# Nanobody mutations against a halobacterial output domain

A phenylalanine on a helix, with acidic residues nearby, marks this site on the Halobacterial output domain-containing protein from Halalkalicoccus.

Target, possibly one domain of the protein: MNANSPPDLIHRVEYDDREDLAFTVIDAVARASGLPHAEIGPLNDVLDPEALCDLFGPRADGQRRTGGTVSFGFEGYQVTIDAVEREVLVYG

Starting nanobody: QLQLVESGGGLVQAGGSLRLSCTASGSPAAAGWFRQGPGKEREFVAYINLRSGNTYYADSVKGRFTISRDNAKNTLYLQMNSLKSEDTAVYYCAASLRYYSGYYVWGKGTRVTVSS

Folding the sequences together gives this model.
């Protein structure tokens, strides 16, 4: 695969307001890597997980946010959160 | 110091129910349940963020297990309904002072055996 090929999508999971988004990221990476959840390294080393949850969580008035995307490296994968589709995507 | 004590394990018939308890000696930020079946690796079961109350469940237990808490008693619960033989395992309570740290404190475990 050459450098211009898109990265492979390895795992995709939808999230909702009742699910903990930071833990959804940890679970998605565990599934993509095949490692046990307890062996996934600390997300805190990459970003503030509470800030991640607050960024994509419901607004103070309870309304959903209309969009946004954040991407970061974690455990050797590229992780993308897509607020339009409400998905966590793990790319190789 | 954060210390965890599990209780409530035992022998139960398939289709039955059981409630596990985990009492913490400190103030964890997040907690969960893991289990280790015979000859298997320890696997995730359920998670709760103790600030937000948001939860997350392994696919194998969704709709059958419920994690909850009693903050006044500093106690975490796992209600297990519609038990199957595959649920036989040692169940471990786990907690962290910083959620998503990957550095859990573990209890000693409580054994659950589901007979057919």
């Amino acid at each position: 695969m050459n450098a211009n090929s898109p990265p492979d999508l390895i795992h995709r999971v939808e999230y909702d307001d009742r699910e903990d988004l930071a833990f959804t990221v940890i679970d998605a990476v565990a599934r993509a890597s095949g490692l046990p959840h307890a062996e996934i390294g600390p997300l805190n080393d990459v970003l503030d997980p509470e800030a991640l949850c607050d960024l994509f969580g419901p607004r103070a008035d309870g309304q959903r946010r209309t969009g946004g995307t954040v991407s970061f490296g974690f455990e050797g994968y590229q992780v993308t959160i897509d607020a339009v589709e409400r998905e966590v995507l793990v790319y190789g | 110091q954060l210390q965890l004590v599990e209780s409530g394990g035992g022998l139960v018939q398939a289709g039955g129910s059981l409630r596990l308890s985990c009492t913490a000696s400190g103030s964890p930020a997040a907690a969960g349940w893991f289990r280790q079946g015979p000859g298997k690796e320890r696997e995730f079961v359920a998670y709760i963020n103790l600030r937000s109350g948001n939860t997350y469940y392994a696919d194998s237990v969704k709709g059958r297990f419920t994690i909850s808490r009693d903050n006044a008693k500093n106690t975490l619960y796992l209600q297990m309904n519609s038990l199957k033989s595959e649920d036989t395992a040692v169940y471990y309570c786990a907690a962290s002072l910083r959620y998503y740290s990957g550095y859990y404190v573990w209890g000693k475990g409580t054994r659950v055996t589901v007979s057919s």

Every structure and binding outcome here comes from a prediction model, and none from an assay. Numbering runs sequentially along each chain, without an antibody scheme.

Initially, binder Phe44, Tyr47, Tyr56 and Tyr100 surround that phenylalanine, target Phe23. Each trial mutates the template, meaning the best nanobody so far.

## Trial 1

Q: Binder Tyr47, at the edge of CDR2, rests against target Asp20 and Phe23. What does p.Tyr47Ala do?

A: Predicted affinity falls, and no reliable pose emerges. Alanine probably leaves a gap where the ring covered Phe23.

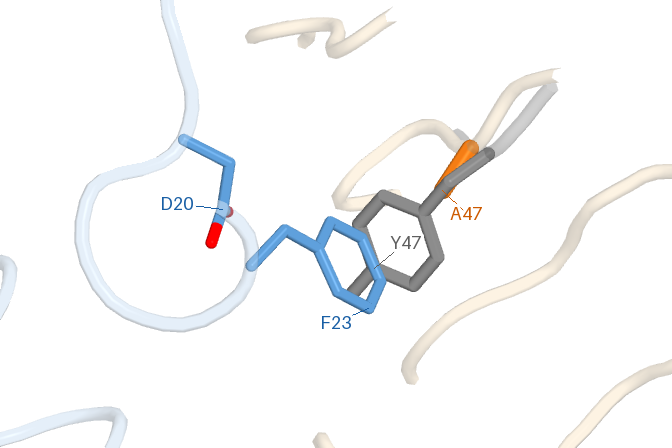
The p.Tyr47Ala site, with the old side chain gray, the new one orange, and target Asp20 and Phe23 blue. Dashes in these pictures mark polar contacts in a single prediction; some don't hold up in repeat predictions, and the text doesn't count them.

## Trial 2

Q: Binder Asn54 in CDR2 contacts target Arg18, Glu19 and Asp20. How does p.Asn54Arg fare?

A: Predicted affinity rises sharply, and this becomes the template. Arginine contacts target Asp20 and hydrogen-bonds to the Asp17 backbone, although binder Asn49 loses its bond to Asp20. A long, positive side chain plausibly suits this acidic loop.

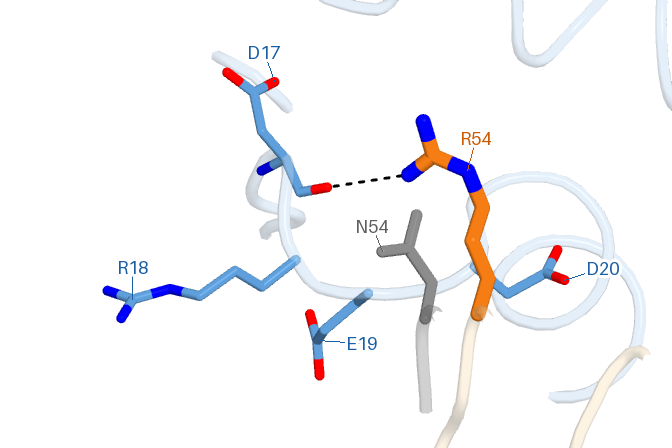
Mutation p.Asn54Arg beside target Asp17, Arg18, Glu19 and Asp20.

## Trial 3

Q: Binder Tyr103 in CDR3 now just grazes target Ala38. What follows from p.Tyr103Ser?

A: The mutation is predicted to be helpful and joins the template. Serine grazes Ala38 too, so its own contacts do not explain the gain.

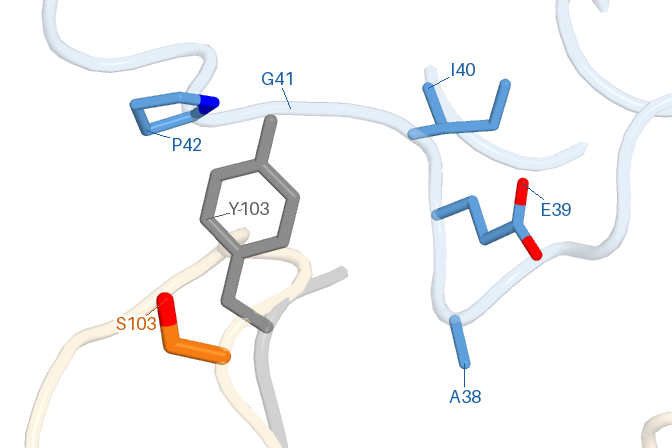
Mutation p.Tyr103Ser with target Ala38 through Pro42.

## Trial 4

Q: Binder Ser96, early in CDR3, has no lasting target contact. Does p.Ser96Asn matter?

A: Predicted affinity falls. Asparagine makes no steady contact either, so the cause may lie in the loop's own shape.

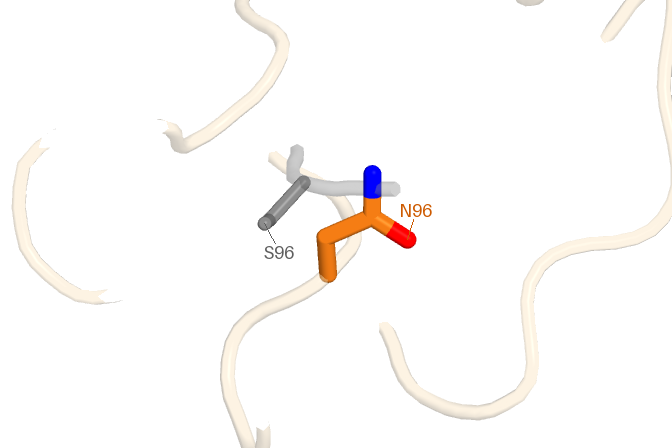
Mutation p.Ser96Asn, with no target residue close enough to draw.

## Trial 5

Q: In the current template, binder Arg54 forms salt bridges with target Asp20 and Glu50 and touches Cys53. What happens with p.Arg54Tyr?

A: Predicted affinity falls steeply, and the nanobody cannot be placed with confidence. Neutral tyrosine cannot form those salt bridges, and its ring may fit poorly.

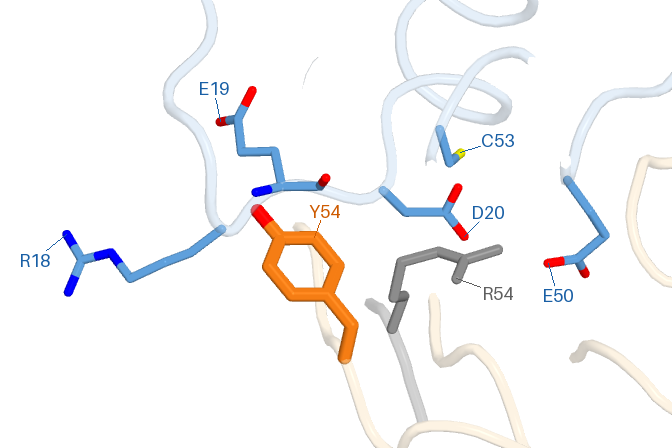
Mutation p.Arg54Tyr near target Asp20, Glu50 and Cys53.

## Trial 6

Q: Binder Tyr104 in CDR3 leans on target Ala38. What is the effect of p.Tyr104Phe?

A: It is predicted to be very harmful. The ring still meets Ala38, but binder Phe34 no longer does. The hydroxyl may help position CDR3 and the framework around this patch.

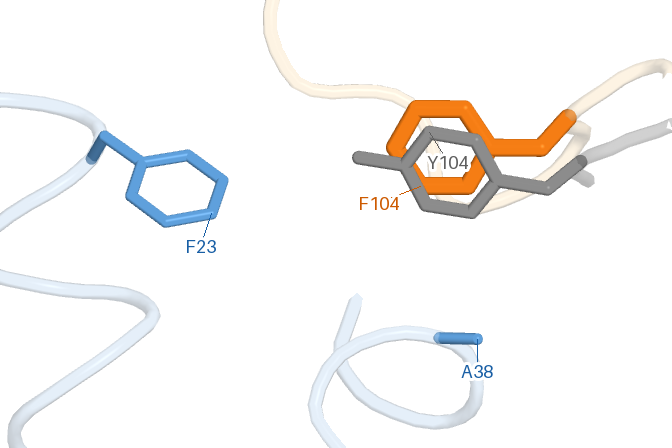
Mutation p.Tyr104Phe with target Phe23 and Ala38.

## Trial 7

Q: Binder Ser101 in CDR3 brushes target Ile40 and Pro42. How does p.Ser101Phe compare?

A: Predicted affinity falls far below the template's. Phenylalanine only brushes the same residues, while binder Phe34 loses target Ala38 and binder Tyr47 gains target Asp20. The bulk seems to shift the interface without adding useful packing.

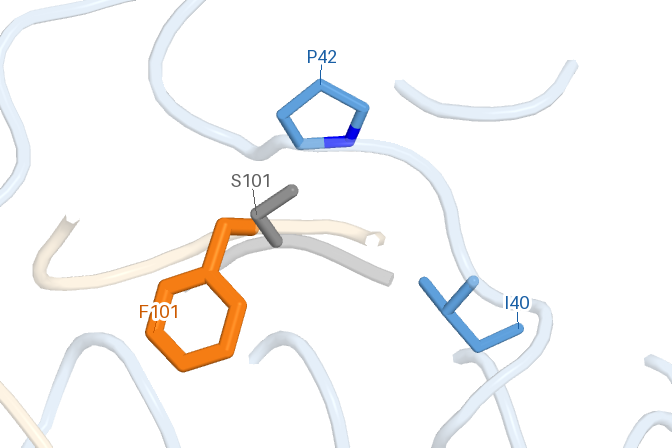
Mutation p.Ser101Phe beside target Ile40 and Pro42.

## Trial 8

Q: Binder Arg54 pairs with target Asp20 and Glu50. What does p.Arg54Ser do?

A: Predicted affinity falls. Serine touches and hydrogen-bonds to Asp20, which probably cannot replace a charge reaching both acids.

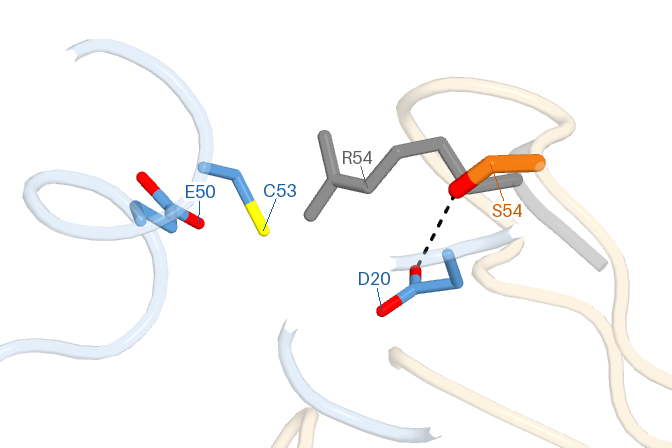
Mutation p.Arg54Ser with target Asp20, Glu50 and Cys53.

## Trial 9

Q: Binder Ser101 lies lightly against target Ile40 and Pro42. What comes of p.Ser101Trp?

A: A large fall in affinity is predicted. Tryptophan reaches target Phe23, and binder Tyr47 and Asn49 gain contact with target Asp20. However, binder Arg54 trades its salt bridges and its contact with target Cys53 for the Asp17 backbone. Again, a large ring appears to disturb contacts elsewhere.

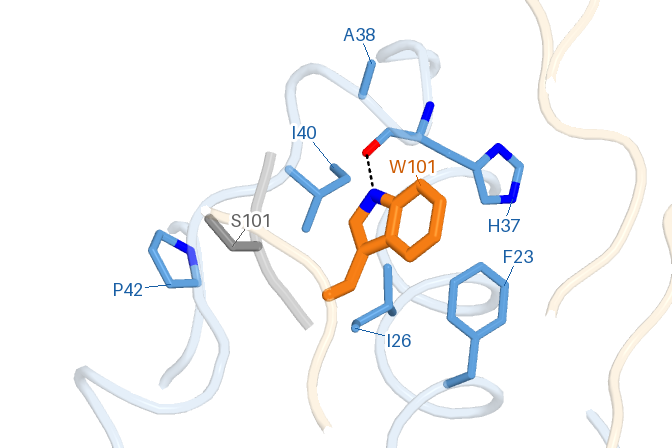
Mutation p.Ser101Trp near target Phe23, Ile40 and Pro42.

## Trial 10

Q: Binder Ser103 scarcely reaches target Ala38. How does p.Ser103Ile fare?

A: It is predicted to be harmful, with the same marginal contact. Since serine beats both tyrosine and isoleucine, this position may prefer something small and polar.

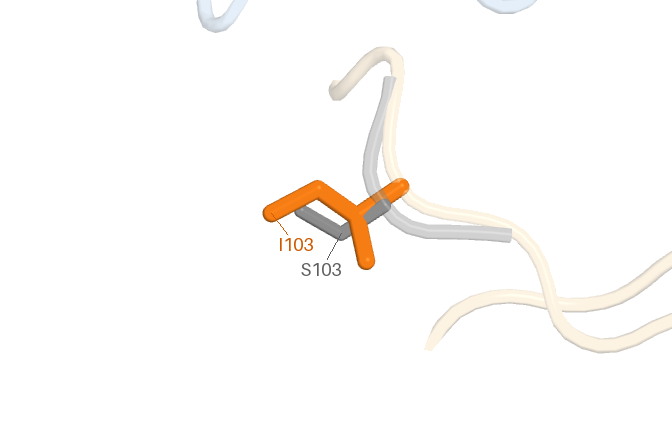
Mutation p.Ser103Ile, with no target residue within drawing range.

## Trial 11

Q: Binder Gly102 in CDR3 skims target Ala38 and Ile40. What follows from p.Gly102Leu?

A: Predicted affinity falls sharply. Leucine settles against target His37, Ala38 and Ile40, but binder Phe34 loses Ala38 and binder Arg54 loses its salt bridges. A side chain here may act as a wedge.

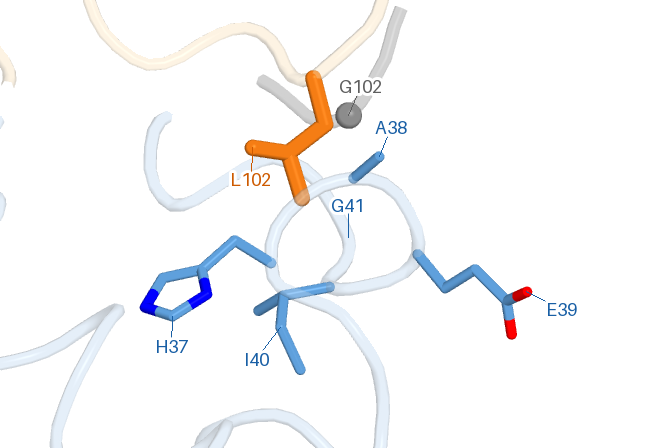
Mutation p.Gly102Leu with target His37 through Gly41.

## Trial 12

Q: Binder Tyr47 sits against target Phe23. What happens with p.Tyr47Leu?

A: Predicted affinity falls. Leucine still touches Phe23, but binder Phe44 does not. Binder Arg54 gives up its salt bridges for target Asp17 and Glu19, and binder Asn49 bonds to target Asp20. Together with the alanine result, this suggests that tyrosine's broad ring helps seat its neighbors.

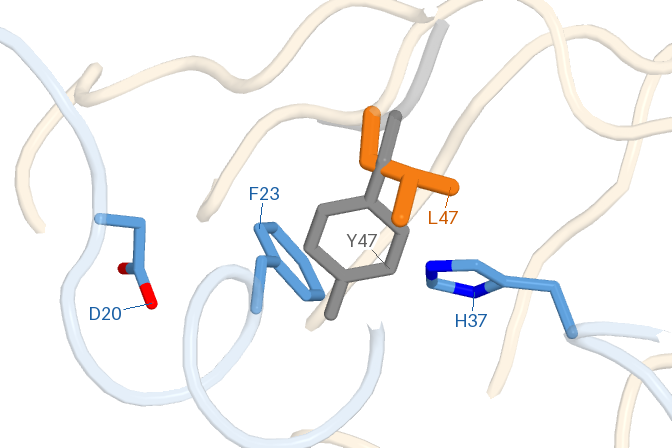
Mutation p.Tyr47Leu beside target Asp20, Phe23 and His37.

## Trial 13

Q: Binder Arg54 reaches target Asp20, Glu50 and Cys53. What is the effect of p.Arg54Phe?

A: The swap is predicted to be very harmful. Phenylalanine keeps only Asp20, which binder Tyr47 now also touches, and binder Tyr100 loses target Phe23. Both aromatic replacements cost more than serine, suggesting that awkward shape compounds the lost charge.

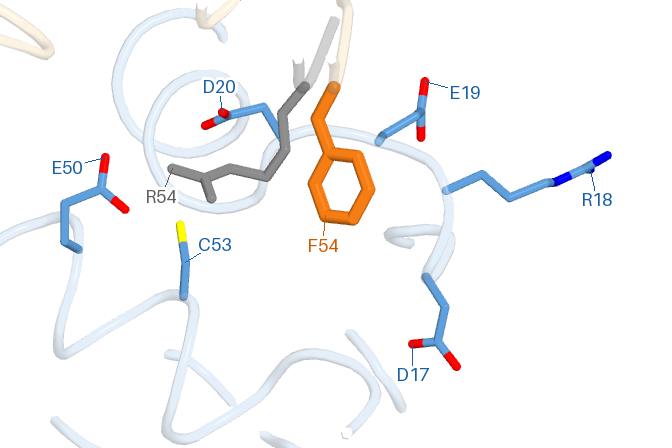
Mutation p.Arg54Phe near target Asp20, Glu50 and Cys53.

## Trial 14

Q: Binder Tyr99 in CDR3 makes glancing contact with target Asn44. Does p.Tyr99Arg matter?

A: Predicted affinity is about level, and the template stays. Arginine forms a salt bridge with target Glu50, perhaps adding little because binder Arg54 already pairs with that acid.

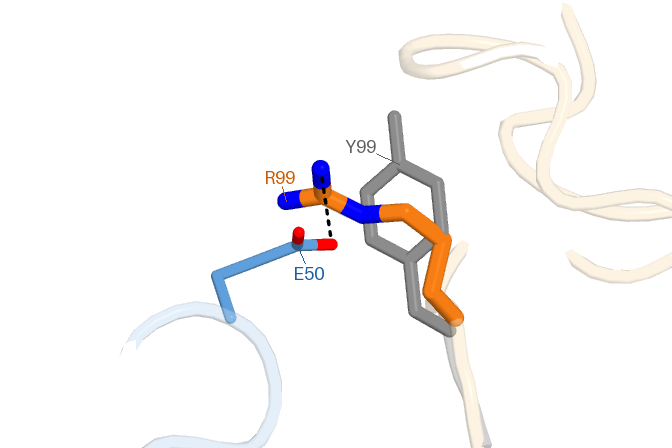
Mutation p.Tyr99Arg with target Glu50.

## Trial 15

Q: Binder Asn49 in CDR2 hydrogen-bonds to target Glu50. What does p.Asn49Ile do?

A: Predicted affinity falls steeply, leaving no trustworthy pose. Isoleucine's side chain cannot make that bond and is probably ill suited to these acidic surroundings.

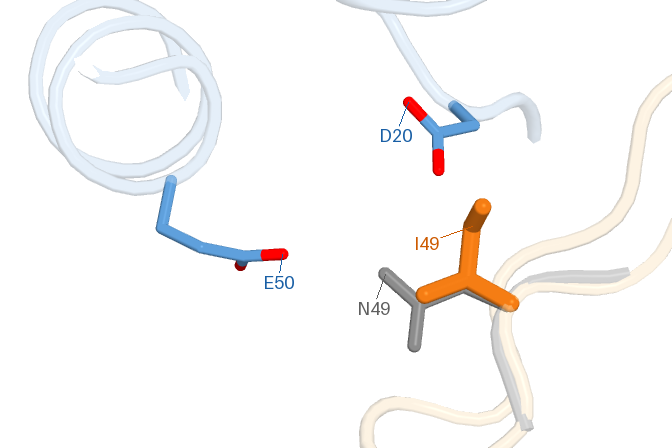
The p.Asn49Ile variant laid onto the template's pose, with target Asp20 and Glu50.

## Trial 16

Q: Binder Gly102 lightly touches target Ala38 and Ile40. How does p.Gly102Met compare?

A: It is predicted to be harmful. Methionine reaches target Phe23, Ile26, His37 and Ala38, but binder Phe34 and Tyr104 lose Ala38, and binder Tyr100 loses Phe23. Like leucine, it seems to displace existing contacts, though its flexibility may soften the cost.

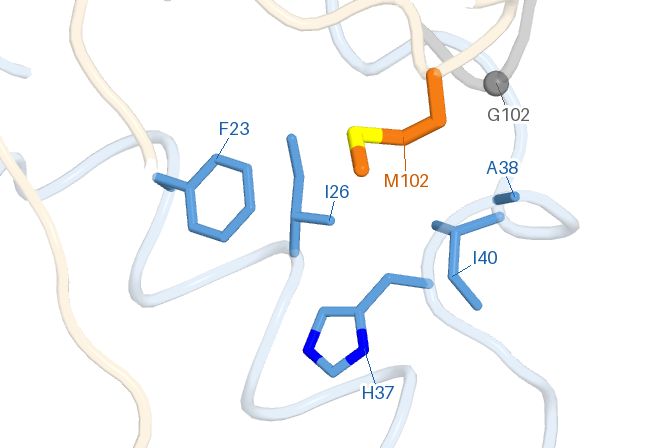
Mutation p.Gly102Met among target Phe23, Ile26, His37, Ala38 and Ile40.

## Trial 17

Q: Binder Tyr100 in CDR3 contacts target Ala22, Phe23 and Pro49, hydrogen-bonds to Asp20, and pairs backbones with Leu43. What comes of p.Tyr100Met?

A: It is predicted to be harmless but no better, so tyrosine stays. Methionine fits against target Ala22, Phe23, Ile26, Leu43 and Pro49, with backbone bonds to Leu43 and Asn44. Binder Asn49 switches from target Glu50 to Asp20, and binder Arg54 trades its salt bridges for the target's Asp17 backbone. Added hydrophobic packing may offset the polar losses.

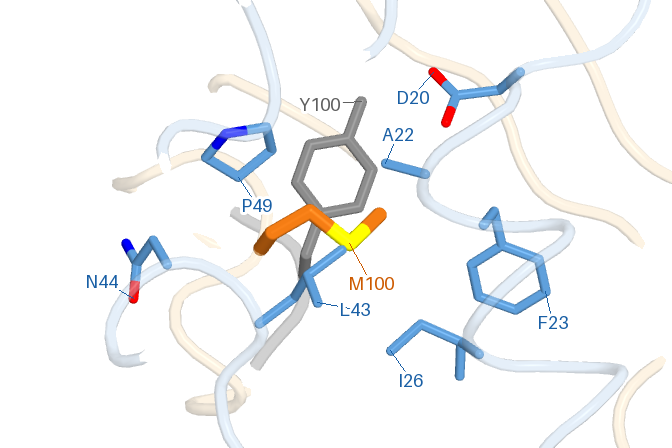
Mutation p.Tyr100Met among target Ala22, Phe23, Ile26, Leu43 and Pro49.

## Trial 18

Q: Binder Tyr99 still grazes target Asn44. What happens with p.Tyr99Pro?

A: Predicted affinity rises, and proline enters the template. It also just grazes Asn44, so contacts offer no explanation. Its constrained backbone may steady CDR3.

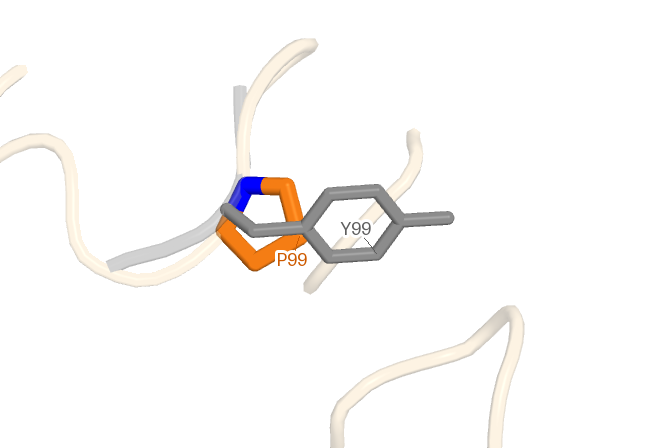
Mutation p.Tyr99Pro, with no target residue near enough to show.

## What this target wants

The best design carries p.Asn54Arg + p.Tyr99Pro + p.Tyr103Ser, and its predicted affinity is far above the starting nanobody's.

Final sequence: QLQLVESGGGLVQAGGSLRLSCTASGSPAAAGWFRQGPGKEREFVAYINLRSGRTYYADSVKGRFTISRDNAKNTLYLQMNSLKSEDTAVYYCAASLRPYSGSYVWGKGTRVTVSS

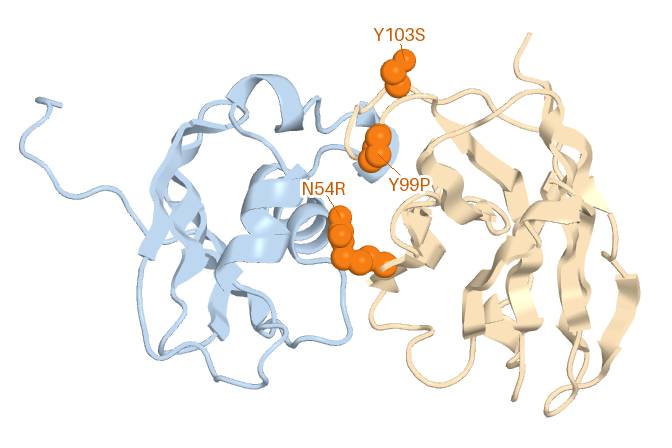
The final complex, with the target pale blue, the binder pale orange and the mutated side chains as orange spheres.

The predictions favor a hydrophobic collar around target Phe23, formed by binder Phe44, Tyr47, Tyr56 and Tyr100. Position 47 prefers tyrosine to alanine or leucine, whereas 100 also accepts methionine. Nearby, binder Phe34, Tyr104 and Trp106 cover target Ala38, and Tyr104 does much better with its hydroxyl.

Facing target Asp20 and Glu50, they favor positive charge and hydrogen-bond donors, supplied by binder Arg54 and Asn49. The confidently modelled final interface also has salt bridges from binder Asp59 and Lys62 to target Arg31 and Glu19 respectively, though no trial mutates these. Binder Thr55, Tyr100 and Gly102 add backbone hydrogen bonds to target Asp20, Leu43 and Ile40 respectively.

In CDR3, the predictions favor proline at 99, glycine at 102 and serine at 96, 101 and 103. They disfavor neutral residues at 54, isoleucine at 49 and bulk at 101 through 103, even when a larger side chain gains contacts of its own.